Residue Replacements in a Minibinder Against the RelE Toxin of Methanosphaera stadtmanae

The target was the addiction module toxin RelE from Methanosphaera stadtmanae.

Target sequence: MIKKDEFTFQNFKGFDKDLRNIRKKCPSLDEDLKGFKAALTVDIKHNAYRVPTNTEKYSKVNKIHSKHYNAYVCKRFRCMESNKGAGQTPFRLTFIYNAEESIIYFIQFYFKGNAEKEDFSKLKTAINILEKKYYY

Starting binder sequence: HLSLGQQLQRALIEAVENKKPLSLLVRIYNNFDNYQDQVDQIQLEEQQDRQRQQQGQPDDGAERRRRQRQRRRRKLDPETARQLRILQQQ

Computed backbone of the complex, before any changes:
């Protein structure tokens, strides 16, 4: 079966609120997110249509998955306009990926220092909602 | 004026929009902080050693630190260095 060359990106409920909060600390966010989408597309295509988790950029959330979706955290989102070019950025971005449909849903966007350890509950909720829609 | 990171980002977005080969740009984009941080650390350590030498203090660790820096320079990704130079010349 031929894989799609283009990926669909969608924002899950609550992600736009996260973007508004991040924009306060990252004025270049819209352009940076466009760059992130471009890089993620290539990273997946060059790794046999799977998110590469053997690097420092992406981690799989192993406890949170379903038949059609896997969950990931990006640990290296860069805010270019802040001129913090050295070292690791404090931003964390979570997403859910469906390889068969080439769809990526953004779920959460937060600061590492402000992260709640219960971010997994939002990922679980999103996967449950998305799997239900898949069977209708 | 755009920073080097912004230039990389613009080049990546343009390459996606024009369907150009992307693998090298994405590799550089993903590794930019780490590469630049290593270069900055090497340069800082060299500056610190020059200051110790100018002060005339005995320094038993100077050769070890110099060898470690040489090993780190040899491990720097040469393709990332080449592409960054190309971007800076534009």
């Amino acid at each position: 079966m031929i894989k799609k060359d283009e990926f669909t990106f969608q924002n899950f409920k609550g992600f736009d609120k996260d973007l508004r909060n991040i924009r306060k600390k990252c004025p270049s966010l819209d352009e940076d997110l466009k760059g992130f989408k471009a890089a993620l597309t290539v990273d997946i295509k060059h790794n046999a249509y799977r998110v590469p988790t053997n690097t420092e950029k992406y981690s799989k959330v192993n406890k949170i998955h379903s038949k059609h979706y896997n969950a990931y955290v990006c640990k290296r989102f860069r805010c270019m306009e802040s001129n913090k070019g050295a070292g690791q950025t404090p931003f964390r971005l979570t997403f859910i990926y469906n390889a068969e449909e080439s769809i990526i849903y953004f779920i959460q966007f937060y600061f590492k220092g402000n992260a709640e350890k219960e971010d997994f509950s939002k990922l679980k909720t999103a996967i449950n909602i998305l799997e239900k829609k898949y069977y209708y | 004026h755009l920073s080097l990171g912004q230039q990389l980002q613009r080049a990546l977005i343009e390459a996606v929009e024009n369907k150009k080969p992307l693998s090298l740009l994405v590799r550089i984009y993903n590794n930019f902080d780490n590469y630049q941080d290593q270069v900055d650390q090497i340069q800082l350590e060299e500056q610190q050693d020059r200051q110790r030498q100018q002060q005339g203090q005995p320094d038993d660790g100077a050769e070890r630190r110099r060898r470690q820096r040489q090993r780190r320079r040899r491990k720097l990704d040469p393709e990332t260095a080449r592409q960054l130079r190309i971007l800076q010349q534009q």

All structures and binding outcomes described here were computed, not measured in the laboratory.

1. The first round made the replacement S3->K, in the loop ahead of the binder's helix 1. It was predicted to be neutral, and the starting design remained the baseline. Neither S3 nor K3 held a steady contact with the target. Elsewhere, the binder's Q9 gained packing on the target's G35 while V26 lost its packing on A39. A side chain that does not reach the target probably has little to offer it, whatever its charge.

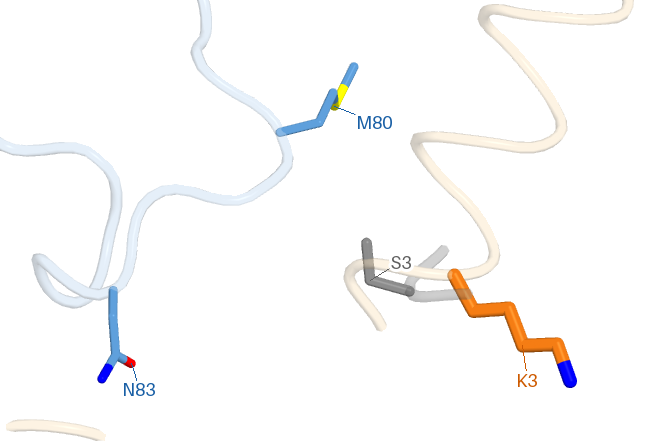
Close-up of S3->K with the old side chain in gray, the new one in orange and the target's M80 and N83 in blue. Throughout, dashed lines are the polar contacts of just the one model drawn; the text counts only contacts that most of the models share.

2. Next came Q9->R, in helix 1. This too was predicted to be neutral, so the baseline was unchanged. In the baseline, Q9 packed against the target's E31 and M80 and hydrogen-bonded to D32. R9 kept that packing, added D32 to it, and formed a salt bridge with D32. Meanwhile the binder's neighboring R10 lost its salt bridge with E31. One charge pair was gained and another lost, which may be why the balance hardly moved.

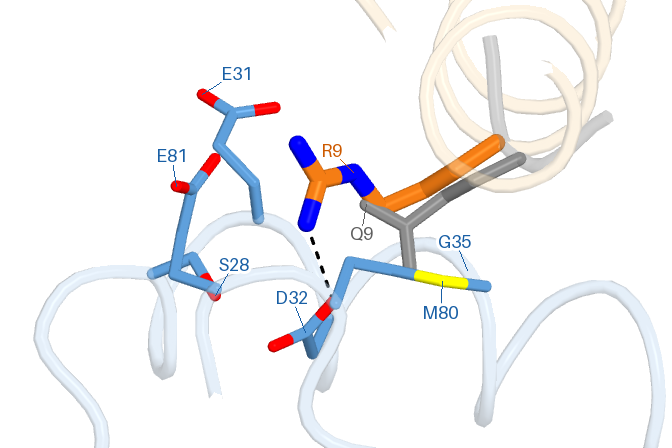
Close-up of Q9->R, with the target's E31, D32, G35 and M80 among the residues drawn.

3. The same position was then given the other long, positively charged side chain, Q9->K. The replacement was predicted to be deleterious, and Q9 stayed in the baseline. The modelled complex no longer settled into a reliable arrangement, so no contacts can be assigned to K9. Lysine could in principle pair with D32 as arginine did, so charge alone does not account for the result, and the contacts do not explain the difference.

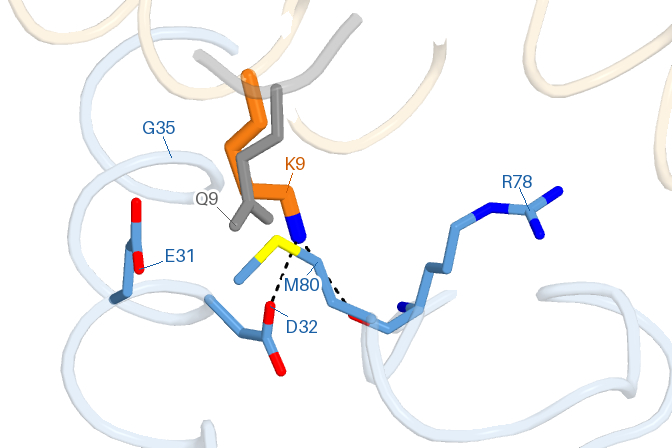
Close-up of Q9->K, with the target's E31, D32, G35, R78 and M80.

4. G5->I placed a branched hydrophobic side chain near the start of helix 1. It was predicted to be deleterious and was not carried forward. G5 had only grazed the target's M80, and with I5 the model gave no dependable placement of the binder. Isoleucine is much larger than glycine, so its bulk may have been hard to accommodate here, although no contact shows this directly.

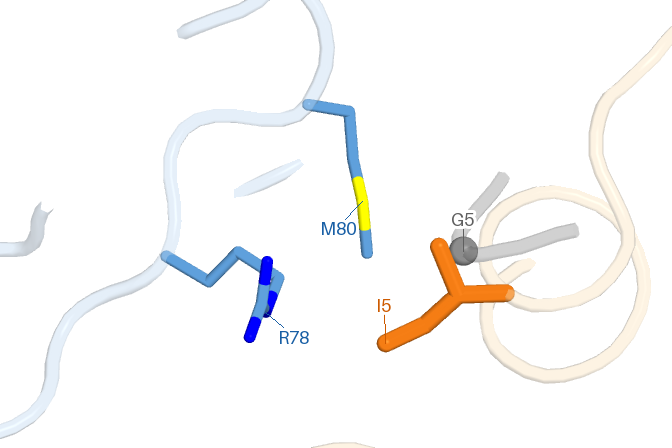
Close-up of G5->I, with the target's R78 and M80.

5. In the middle of helix 1, L12->P was tried. The outcome was predicted to be deleterious, leaving L12 in place. L12 had packed on the target's A38 and A39, two small nonpolar residues that suit a leucine. No trustworthy pose was obtained with P12. Proline fits poorly inside a helix, so the likely cost was to the helix as well as to the nonpolar contact.

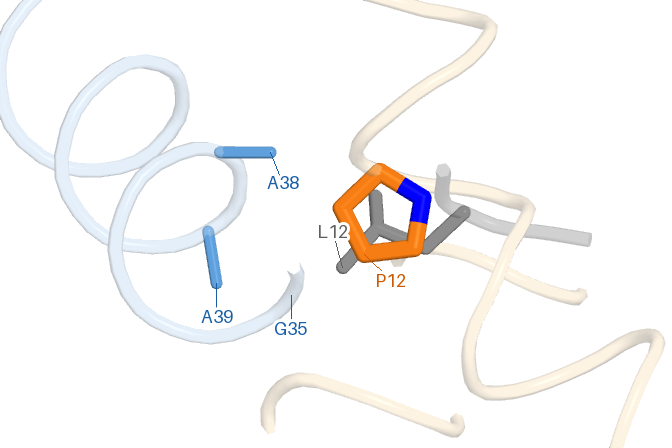
Close-up of L12->P, with the target's G35, A38 and A39.

6. Four replacements were made together: I13->V + V16->P in helix 1 and F32->M + D33->N in helix 2. The set was predicted to be deleterious, and the baseline stood. Before the change, I13 packed on the target's E31, K34 and G35, V16 on A38, and D33 on R78, with which it also formed a salt bridge; F32 made only slight contact with R78. None of these contacts could be confirmed afterwards, because the binder was not placed with confidence. A proline within helix 1 may have contributed, but the round cannot separate the four effects.

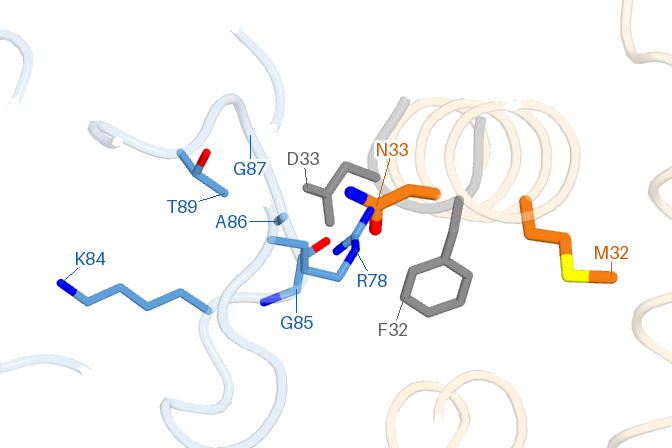
Close-up of D33->N and F32->M, with the variant laid onto the earlier design's pose and the target's R78, K84, G85, A86, G87 and T89 drawn.

7. L22->F exchanged one hydrophobic side chain for a larger, aromatic one in helix 2. It was predicted to be strongly beneficial, and F22 entered the baseline. Both L22 and F22 packed on the target's V42. Nearby, the binder's Q9 gained packing on G35, while L12 lost its contact with A38. The larger nonpolar surface of phenylalanine probably suited the patch around V42 better.

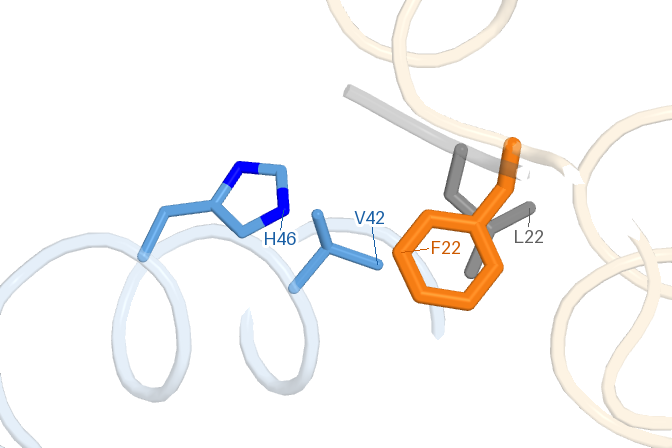
Close-up of L22->F, with the target's V42 and H46.

8. Also in helix 2, F32->Y added a single hydroxyl group to an aromatic ring. Despite its small size, the replacement was predicted to be strongly deleterious, and F32 was kept. F32 had packed on the target's R78; for Y32 the model offered no reliable pose. The added polarity may have been unwelcome at this position, but the contacts do not establish why the effect was so large.

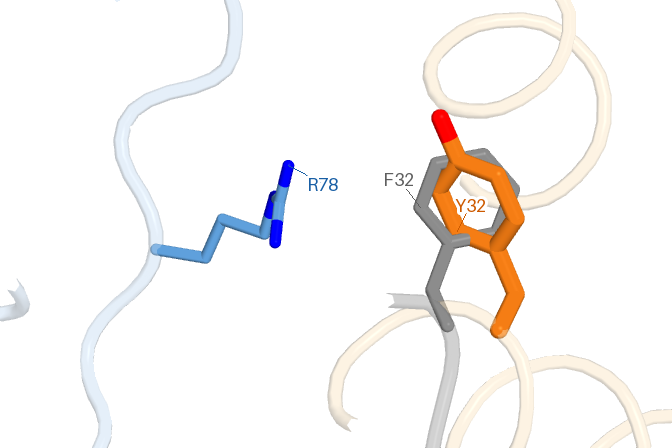
Close-up of F32->Y, with the target's R78.

9. Q36->L replaced a polar side chain with a hydrophobic one further along helix 2. It was predicted to be strongly beneficial, and L36 joined F22 in the baseline. Q36 had no steady contact with the target, whereas L36 packed on R78 and M80. The whole pose shifted: the binder's L12 regained A38, I13 packed on E31, and K19 formed a salt bridge with E6. In exchange, Q9 lost its packing on M80 and a hydrogen bond to the backbone of E31, and V26 lost A39. Leucine's nonpolar surface likely suited M80 and the carbon-rich part of R78.

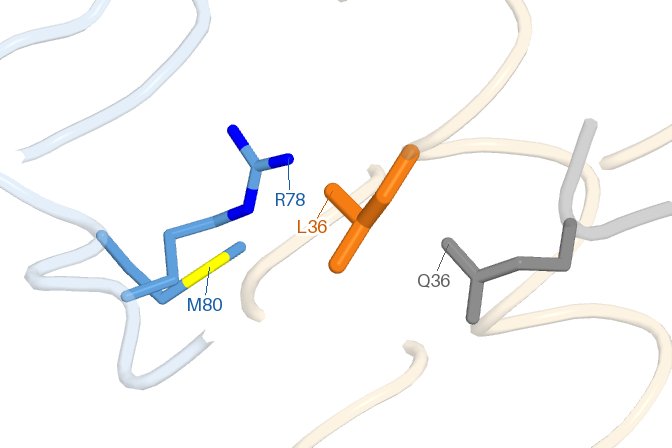
Close-up of Q36->L, with the old binder laid onto the new pose and the target's R78 and M80 drawn.

10. The next round combined E17->Q in helix 1 with F22->D + F32->K + D37->I in helix 2. Together they were predicted to be strongly deleterious, and none was retained. In the baseline, F22 packed on the target's V42, K45 and H46, while E17, F32 and D37 lay only at the margins of K34, M80 and R76 respectively. The variant had no dependable pose. Replacing two aromatic residues with charged ones probably weakened the nonpolar contact, but no single replacement can be held responsible.

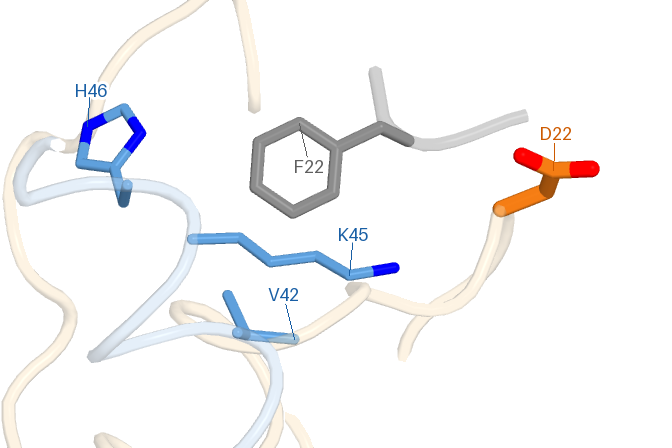
Close-up of F22->D, with the variant laid onto the earlier design's pose and the target's V42, K45 and H46 drawn.

11. Q88->V changed a residue near the end of helix 3. It was predicted to be deleterious, so Q88 remained. Neither side chain had a steady contact with the target, and the binder's Y35 even gained a hydrogen bond to the target's N83. The contacts therefore leave the result unexplained.

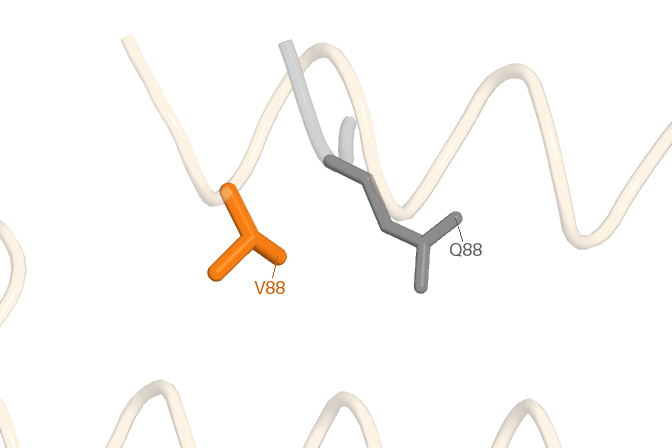
Close-up of Q88->V, where no target residue is close enough to be drawn.

12. In helix 1, E14->T removed a negative charge. The replacement was predicted to be neutral, and the baseline kept E14. Neither E14 nor T14 had a steady contact with the target, so a small effect is unsurprising.

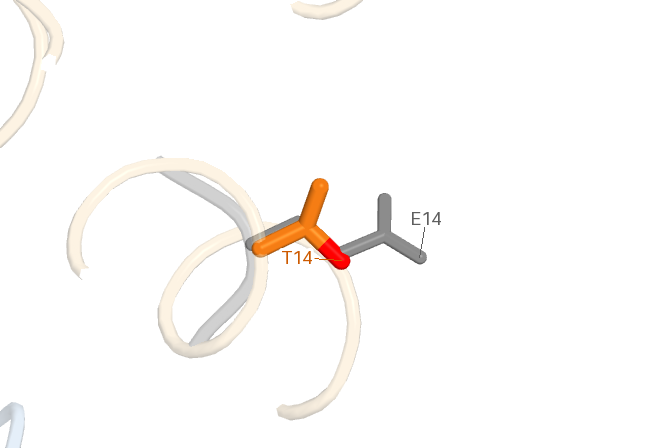
Close-up of E14->T, where no target residue is close enough to be drawn.

13. Four replacements were again joined: G5->P in helix 1, D33->F in helix 2, and K75->R + P78->A in helix 3. The combination was predicted to be beneficial, and all four entered the baseline. P5 touched the target's M80 as slightly as G5 had, and positions 75 and 78 had no steady contact before or after. At position 33, a salt bridge with K57 gave way to packing of F33 on A39. The binder's Q6 and Q9 lost packing on M80 and E31. The new nonpolar contact at A39 may have helped, but the gain belongs to the set.

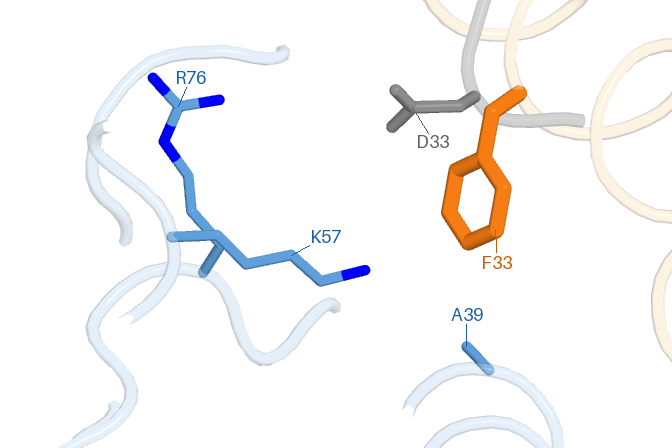
Close-up of D33->F, with the target's A39, K57 and R76.

14. I13->P in helix 1, K19->R in the following loop, and F22->T + L25->F in helix 2 were tested as a group. They were predicted to be strongly deleterious, and the baseline was unchanged. I13 had packed on the target's E31, K34 and G35; K19 had packed on E6 and paired with its charge; F22 had covered V42, K45 and H46; and L25 had packed on V42. No confident arrangement replaced these contacts. Proline inside helix 1 and the loss of the aromatic ring at 22 are both plausible causes, but they cannot be told apart.

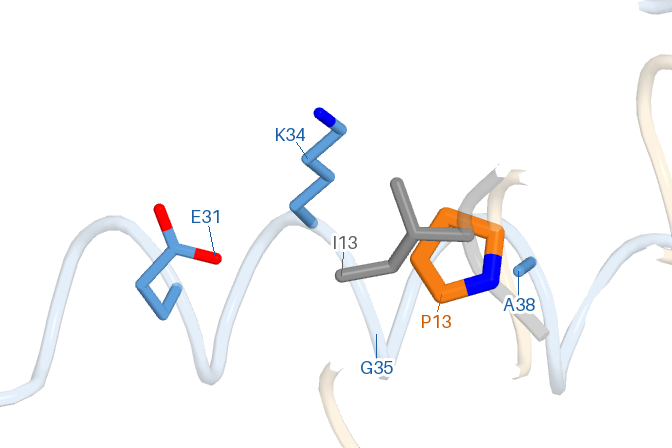
Close-up of I13->P, with the target's E31, K34, G35 and A38.

15. Y29->H kept an aromatic ring in helix 2 but made it smaller. It was predicted to be neutral, and Y29 was retained. Y29 packed on the target's A39, V42 and D43 and hydrogen-bonded to D43. H29 preserved the packing on A39 and V42 and the hydrogen bond to D43, and added one to K57. The binder's Q9 also gained packing on E31. Both side chains combine a ring with a polar group, which probably explains their similar standing.

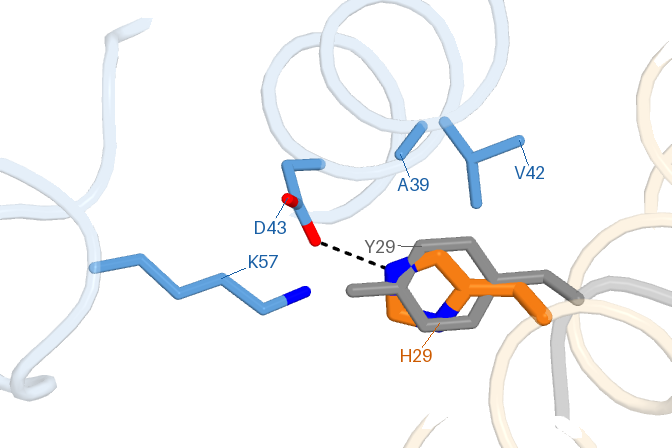
Close-up of Y29->H, with the target's A39, V42, D43 and K57.

16. Q9->N in helix 1 was combined with F22->V + Y29->A + L36->D in helix 2. The set was predicted to be strongly deleterious, and the baseline stood. N9 exchanged the hydrogen bond to the target's D32 for one to the backbone of E31, keeping M80 but losing G35. V22 only grazed K45, and A29 only grazed V42. D36 gave up packing on R78 for a salt bridge with it and a hydrogen bond to the backbone of A86. Other polar contacts appeared, including E17 with K34, while I13 lost E31. The added polar contacts apparently did not make up for the lost nonpolar packing, though the four effects remain entangled.

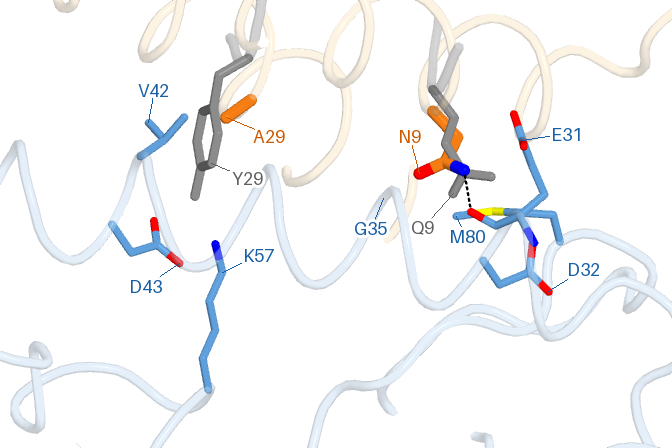
Close-up of Q9->N and Y29->A, with the target's E31, D32, G35, V42, D43, K57 and M80.

17. Q9->T + L12->A in helix 1 were joined with F22->I + L25->M in helix 2. This group was predicted to be strongly deleterious and was not adopted. Q9 had hydrogen-bonded to the target's D32 and packed on G35 and M80, L12 had packed on A38 and A39, F22 on V42, K45 and H46, and L25 on V42. The variant yielded no reliable pose. Smaller side chains at 9, 12 and 22 may have left the surface less well covered, but their shares cannot be separated.

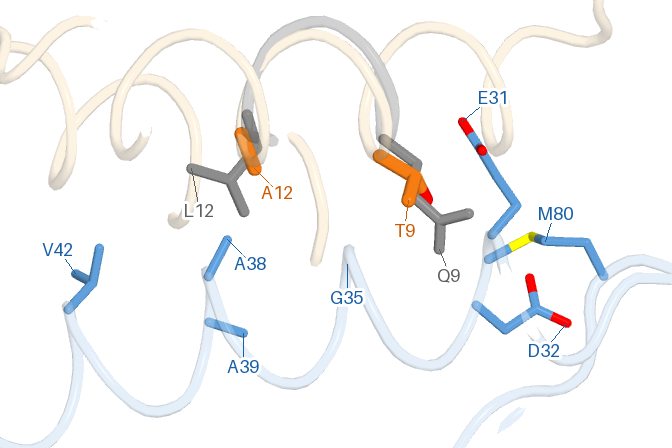
Close-up of Q9->T and L12->A, with the target's E31, D32, G35, A38, A39, V42 and M80.

The best design overall was the one formed in round 13, carrying L22->F, Q36->L, G5->P, D33->F, K75->R and P78->A. It was predicted to be strongly improved over the start.

Final binder sequence: HLSLPQQLQRALIEAVENKKPFSLLVRIYNNFFNYLDQVDQIQLEEQQDRQRQQQGQPDDGAERRRRQRQRRRRRLDAETARQLRILQQQ

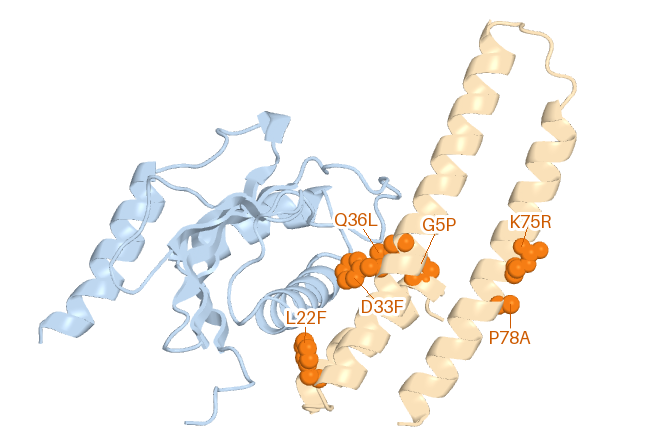
The whole final complex, with the target in pale blue, the binder in pale orange and the side chains that differ from the start as orange spheres.

What this target wants from a binder

The predictions favor a nonpolar core along helices 1 and 2, set against the target's A38, A39 and V42. Position 22 is best served by phenylalanine: it clearly surpassed leucine, while aspartate, threonine, valine and isoleucine appeared only in losing combinations. Position 36 favors leucine, which packs on R78, over glutamine. L12, I13, V16 and L25 complete this surface, and F33 may add to it, although its benefit was never isolated. F32 should stay phenylalanine, since tyrosine was strongly disfavored.

Around this core, polar side chains meet the target's charges. In the final model, R10 pairs with E31, K19 with E6 and D40 with R78, while Q9 hydrogen-bonds to D32. Position 9 accepts arginine but not lysine, for reasons that remain unclear. Position 29 accepts tyrosine or histidine, each offering a ring and a hydrogen bond to D43.

The predictions advise against proline at position 12 and suggest caution with it elsewhere within helix 1. Proline at position 5, near the helix start, was tolerated in a favorable set, whereas isoleucine there was not. Positions without target contact, such as 3 and 14, offered little to gain, yet Q88->V shows that such positions are not always safe to change.